Researcher: The target is a DUF600 domain-containing protein from Pseudomonadota.

Target sequence: MEQLQQTIAQGVHDELPDTGWIHATYSFQAITRFFSETGHYLRSDGKTVSFVVEDEVSDAFRELRPKMAAIHENGHAWYTATLTLSPDGNFRFDFIYDELPAFEIIPSPDKWADEFRTYPRPELQDRIPAQPKD

Starting minibinder sequence: DEEILSKEEIKEVLKEAAKEYKFNFSERFYEALVEYFKEIGLESAEKISLNFLPELQRFLNENEGFTIRQ

Backbone model:
């Protein structure tokens, strides 16, 4: 568990410039068969810059999710993992368990069905984002 | 008749379309997406641009090894 978080934090840090930034975030949104990622850092001059990570980092997020669910008291899996990183090397992970991810690219209904088959959440299943008609 | 693009030309059109939505995909992803667009017959600049988002959505739902990156 801690090794995966360190791999993620190192991989995100490796994408950032050596100096000139004050804050970075990397968010990984997931259901079992559908994923989305967003990374941004804030430059010292106030500009926000988007970045991506290597596939190894994305794979580490994917591996982290079921491992965390396996030790969760109720067997729940998180829907969003957010890494916050500062230039001094400090990092923090935050996990959201109670809000379904709002994907910009819409997962097909079978992705949601598989998610709730794998990680049942009856209190959330009525909150799946609506699909466009037709 | 519309000009059928080479694989490299298709890749460049896909990259330009992705910039409009601020998507940041890997080279490996674009190579797979090029093969998908060729397979379904979308091989001209106009067809690729018109169909980019709906076909990207279909591709990502059918291919679980890739992640949406922005």
């Amino acid at each position: 568990m801690e090794q995966l978080q360190q791999t993620i934090a190192q991989g995100v840090h490796d994408e950032l410039p050596d100096t000139g930034w004050i804050h970075a975030t990397y968010s990984f949104q997931a259901i079992t068969r559908f994923f989305s990622e967003t990374g941004h850092y804030l430059r010292s001059d106030g500009k926000t810059v988007s970045f991506v990570v290597e596939d190894e980092v994305s794979d580490a997020f994917r591996e982290l999710r079921p491992k965390m669910a396996a030790i969760h008291e109720n067997g729940h899996a998180w829907y969003t993992a957010t890494l916050t990183l500062s230039p001094d090397g400090n990092f923090r992970f935050d996990f959201i368990y109670d809000e379904l991810p709002a994907f910009e690219i819409i997962p097909s209904p079978d992705k949601w069905a598989d998610e709730f088959r794998t990680y049942p959440r009856p209190e959330l299943q009525d909150r799946i984002p609506a699909q466009p008609k037709d | 008749d519309e000009e059928i693009l080479s694989k490299e030309e298709i890749k460049e059109v896909l990259k330009e379309a992705a910039k409009e939505y601020k998507f940041n995909f890997s080279e490996r992803f674009y190579e797979a997406l090029v093969e998908y667009f060729k397979e379904i017959g979308l091989e001209s600049a106009e067809k690729i641009s018109l169909n980019f988002l709906p076909e990207l959505q279909r591709f990502l739902n059918e291919n679980e090894g890739f992640t949406i990156r922005q």

Modeller: Every structure and every effect on binding here is a computational prediction, not a measurement.

Researcher: What happens with the binder swaps N61V and R69W?

Modeller: Asn61, in helix 3, hydrogen-bonds to the target's Ile106, Ser108 and Lys111, while Arg69, in the C-terminal loop, forms salt bridges with the target's Glu37 and Asp55. The design is predicted to bind more weakly. It has no reliable placement on the target, so lost polar pairing is only a plausible cause, and either swap could be responsible.

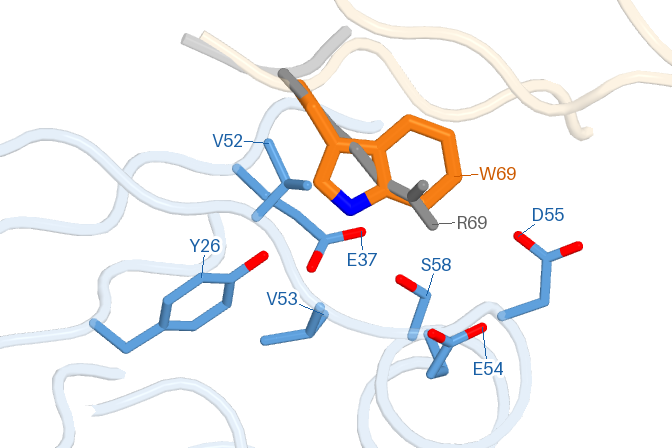
R69W near target Glu37, Asp55 and Ser58, with the old side chain gray, the new one orange and target residues blue. In every panel, a dashed line is a polar contact in that particular model; a bond that most other predictions lack is treated as absent in the text.

Researcher: And N61V with I68N?

Modeller: Alongside Asn61, this replaces loop residue Ile68, which rests against the target's Phe34, Ser36 and Ile105 and pairs its backbone with Phe35 and Glu37. Predicted affinity falls, and the docking is uncertain. Valine cannot make side-chain hydrogen bonds, and asparagine may suit that greasy patch poorly, but their effects cannot be separated.

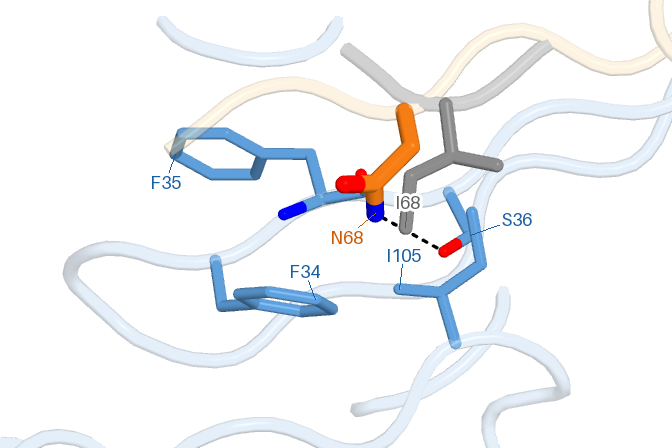
I68N beside target Phe34, Ser36 and Ile105.

Researcher: What about I68S alone?

Modeller: This removes the same hydrophobic side chain, and predicted binding is about unchanged, so the starting design remains the current lead. Ser68 loses the target's Phe34 and Ile105 but keeps Ser36 and the backbone pairing, while binder Arg69 gains a hydrogen bond to target Val53. The backbone may matter most at position 68.

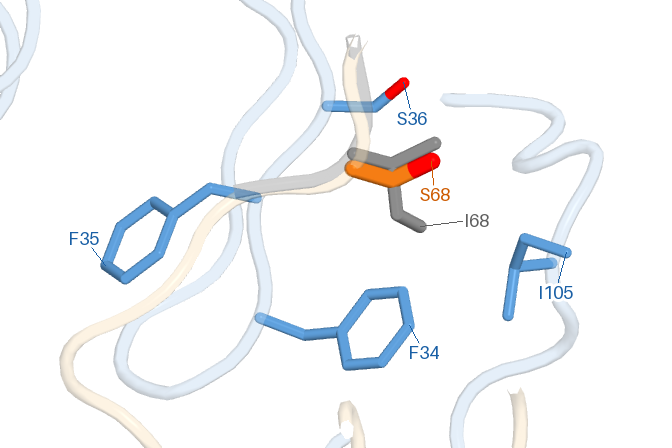
I68S beside target Phe34, Ser36 and Ile105.

Researcher: How do Q57D and R69F fare?

Modeller: Gln57, in helix 3, lies against the target's Ile105 and Ile106 and hydrogen-bonds to the latter's backbone, and Arg69 supplies the salt bridges described earlier. The calculation disfavors the pair and gives no dependable arrangement. Aspartate's side chain cannot donate that hydrogen bond and phenylalanine has no charge, so either could contribute.

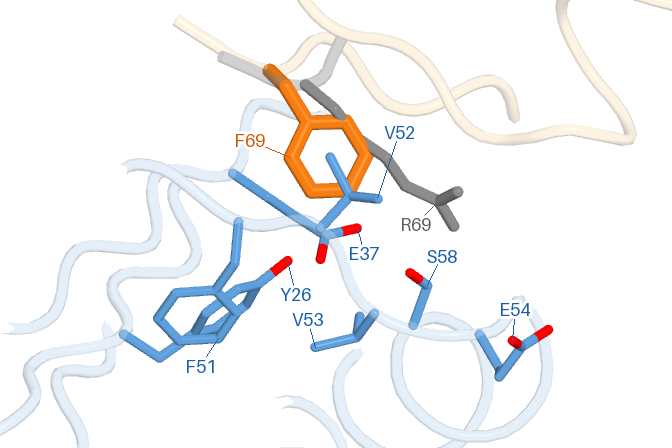
R69F near target Glu37, Val52 and Ser58.

Researcher: What do N24D and R28M do?

Modeller: Loop residue Asn24 touches target Val52, and Arg28, in helix 2, forms a salt bridge with target Asp55. Predicted affinity holds roughly steady, and neither swap is kept. Asp24 still meets Val52, whereas Met28 makes no lasting contact, suggesting that this salt bridge is dispensable here.

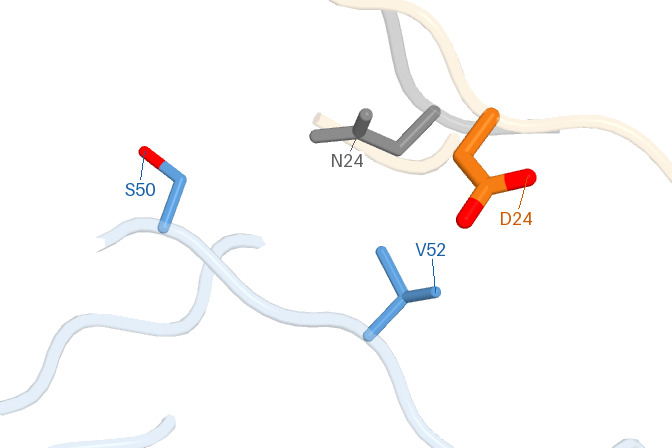
N24D next to target Ser50 and Val52.

Researcher: And L56V with N61H?

Modeller: Both sit in helix 3, where Leu56 grazes target Ile105 and Asn61 bonds to the target's Ile106, Ser108 and Lys111. Predicted binding is weaker, with no trustworthy placement to inspect. Histidine may fit poorly where asparagine did, or the branched valine may unsettle the helix.

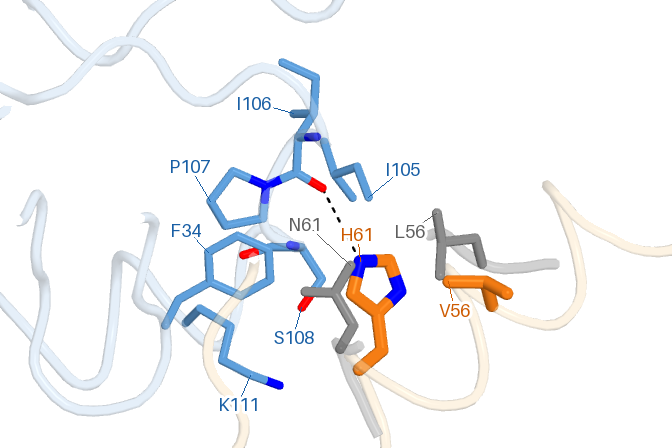
N61H and L56V near target Phe34, Ile105, Ile106 and Ser108.

Researcher: What comes of I68M?

Modeller: Ile68 contacts the target's Phe34, Ser36 and Ile105. The calculation has no real preference, so isoleucine stays. Met68 loses Phe34 but retains the others and the backbone pairing, which again seems to count for more than the side chain.

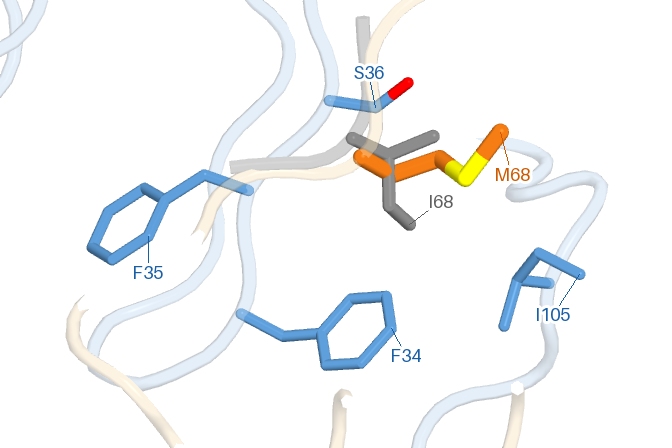
I68M beside target Phe34, Ser36 and Ile105.

Researcher: How about N61Q and R69S?

Modeller: Asn61 nestles against the target's Phe34, Pro107 and Ser108, and Arg69 spans the target's Glu37 and Asp55. The modelled interface deteriorates, and the new contacts are too uncertain to read. Glutamine may be too long for asparagine's bonding geometry, while the short, neutral serine cannot replace a salt bridge.

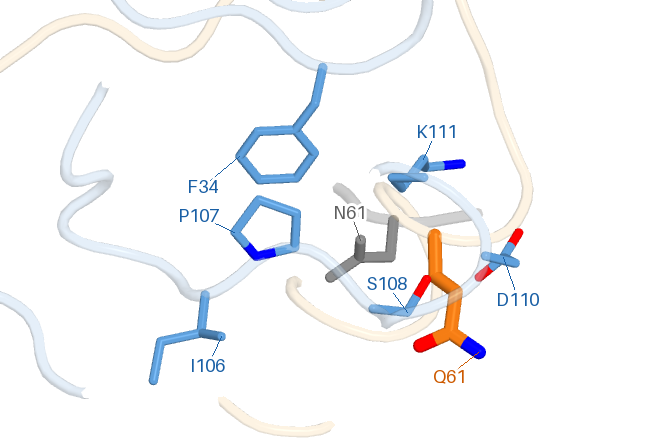
N61Q near target Ile106, Pro107, Ser108 and Lys111.

Researcher: What does Q70R do?

Modeller: Gln70, at the binder's C-terminus, pairs its backbone with target Glu37 and hydrogen-bonds to target Glu104. Predicted affinity is much the same, so the swap is dropped. Arg70 keeps the pairing and forms a salt bridge with Glu104. Binder Ser26 and Arg28 also gain contacts, while Gln57 loses its packing against target Ile106. The contacts do not explain why these additions bring no benefit.

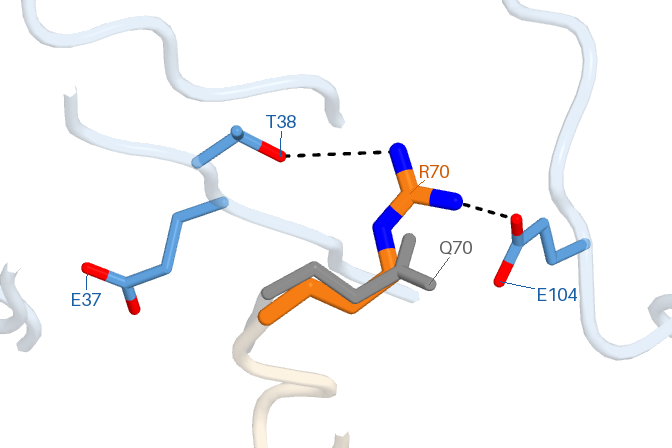
Q70R near target Glu37, Thr38 and Glu104.

Researcher: And L53V with R69K?

Modeller: Leu53, in helix 3, only brushes target Ile105, and Arg69 engages the target's Glu37, Val52, Asp55 and Ser58. Predicted binding stays about level, leaving the current lead in place. Lys69 trades the Glu37 salt bridge for a hydrogen bond to the backbone of target Val53. The binder's own Val53 has no stable contact, and its Leu60 parts from Ile105, so gains and losses may cancel.

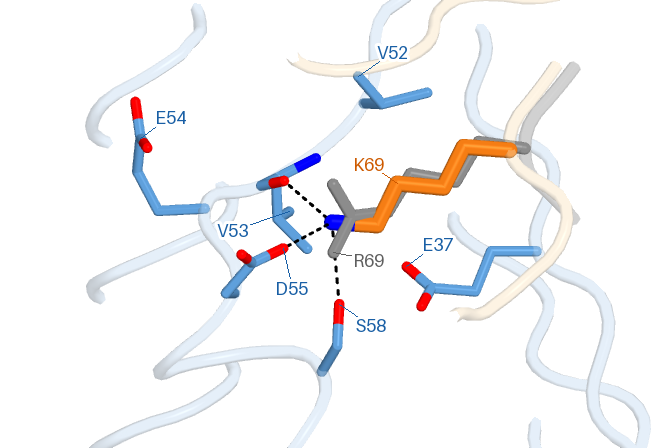
R69K among target Glu37, Val53, Asp55 and Ser58.

Researcher: What about N24S and E64D?

Modeller: Both are loop positions: Asn24 touches target Val52, while Glu64 forms a salt bridge with target Arg33 and bonds through its backbone to target Arg62. The modelled interface is about as good as before, and neither swap is adopted. Asp64 adds a salt bridge to target Lys111, while Ser24 only skims Val52. Both effects may be small, or they may offset each other.

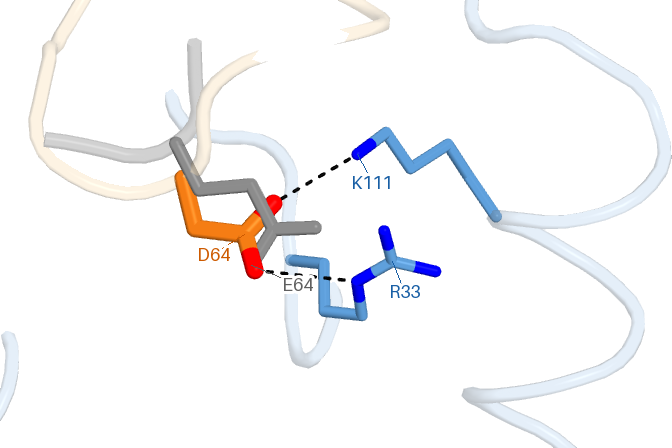
E64D with target Arg33 and Lys111.

Researcher: How does R69K fare by itself?

Modeller: Arg69 has its salt bridges to the target's Glu37 and Asp55, touches Val52 and hydrogen-bonds to Ser58. This design is predicted to bind more tightly and becomes the current lead. Lys69 gives up the Glu37 salt bridge, keeps the rest and bonds to the backbone of target Val53. Its compact charged tip probably fits this acidic site better. The comparison also suggests that L53V masked the benefit earlier.

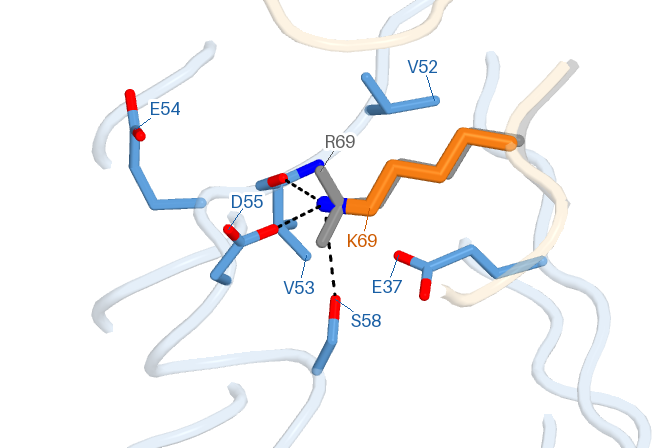
R69K among target Glu37, Val53, Asp55 and Ser58.

Researcher: With Lys69 in place, what do E64Q and F66S do?

Modeller: In the current lead, Glu64 has salt bridges to the target's Arg33 and Lys111, and both it and its loop neighbour Phe66 bond through their backbones to target Arg62. Predicted affinity falls. Gln64 hydrogen-bonds to Arg33 and Ser66 pairs with the backbone of target Phe35, but those salt bridges and Arg62 bonds vanish, as does binder Arg28's bridge to target Asp55. Lost charge or a rearranged loop could be the cause.

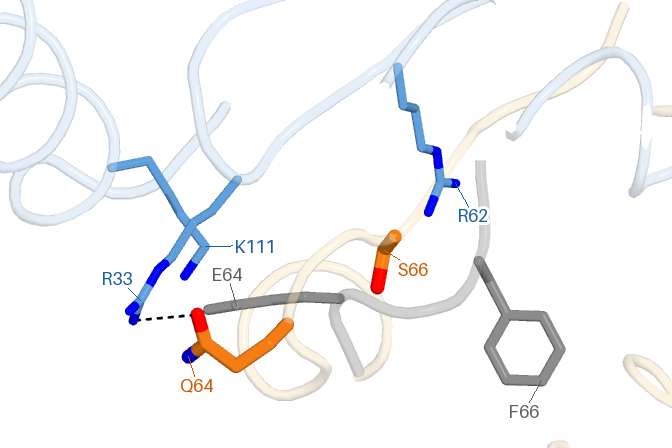
E64Q and F66S near target Arg33, Arg62 and Lys111.

Researcher: And L53Y with T67Y?

Modeller: Leu53 scarcely reaches target Ile105. Loop residue Thr67 lies against the target's Phe28, Phe35, Ser36 and Glu37 and hydrogen-bonds to Arg62. Predicted binding is far stronger, making this the current lead. Tyr67 extends from Phe28 and Phe35 to the target helix bearing Asp55, Ser58, Asp59 and Arg62, and hydrogen-bonds to Asp59. Tyr53 settles against Ile105, as does binder Leu56, although Gln57 and Asn61 shed some contacts. The larger rings probably fill unused space, but neither swap can be credited alone.

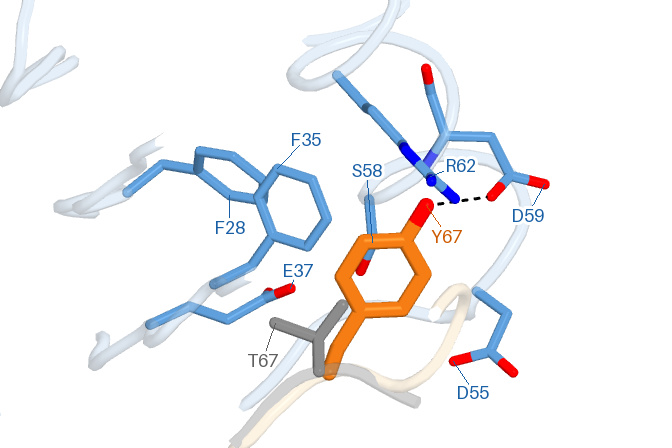
T67Y among target Phe28, Phe35, Asp59 and Arg62.

Researcher: What does S26R do in that design?

Modeller: Loop residue Ser26 now hydrogen-bonds to target Asp55. The swap is strongly disfavored by the calculation. Arg26 forms a salt bridge with Asp55 and bonds to the target's Val53 and Ser58, but the binder shifts: Tyr67 leaves target Phe28 and Phe35, and Glu64 loses its bridge to target Arg33. Arginine may crowd the site that Lys69 already serves, at a cost that new contacts elsewhere do not repay.

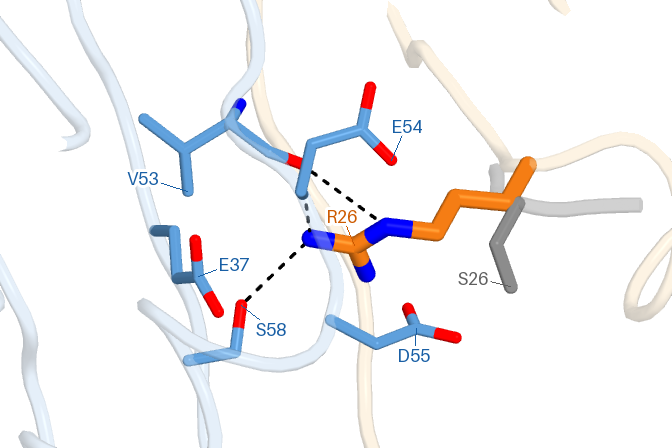
S26R near target Val53, Asp55 and Ser58.

Researcher: And E64D alone?

Modeller: Glu64 in the current lead pairs with target Arg33. Predicted affinity is essentially unchanged, so glutamate stays. Asp64 keeps that salt bridge and adds one to target Lys111, suggesting that either acid suffices.

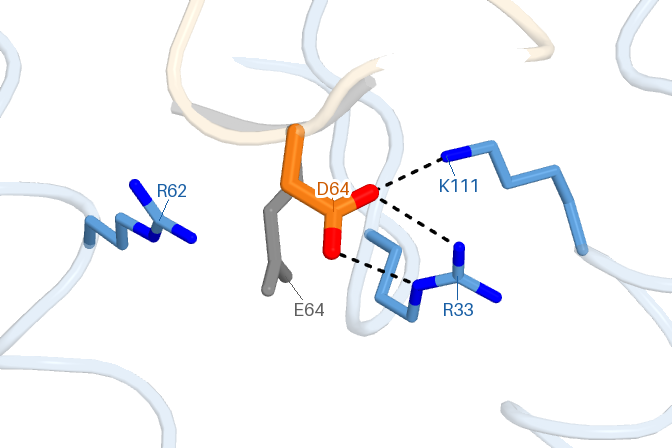
E64D near target Arg33, Arg62 and Lys111.

Researcher: Which design comes out best overall?

Modeller: The one carrying L53Y, T67Y and R69K, which is predicted to bind far more tightly than the start, with a confidently modelled interface.

Final sequence: DEEILSKEEIKEVLKEAAKEYKFNFSERFYEALVEYFKEIGLESAEKISLNFYPELQRFLNENEGFYIKQ

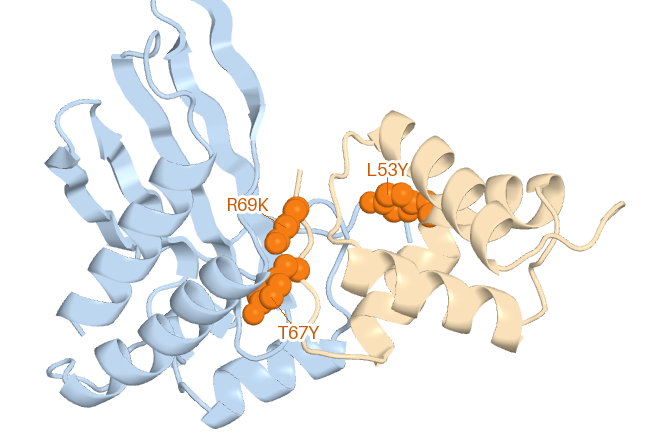
The final complex, with the target pale blue, the binder pale orange and the L53Y, T67Y and R69K side chains as orange spheres.

Researcher: What does this target want from a binder?

Modeller: The predictions favor a binder tail whose backbone at positions 68 and 70 pairs with the target strand at Phe35 and Glu37, with some freedom in those side chains. They prefer lysine at 69, facing target Asp55, and tyrosines at 53 and 67, judged only together. Tyr67 links the target's aromatic patch to its helix, while Tyr53 joins binder Phe23, Leu56, Gln57 and Leu60 around target Ile105.

They also support keeping the binder's hydrogen-bonding Asn61, an acid at 64 and a positive charge at 69. Every design lacking one of these has weaker predicted binding, though each carries a second swap. Position 26 is better left as a small serine than made an arginine, and an extra salt bridge is not enough to expect tighter binding, especially if it displaces existing packing.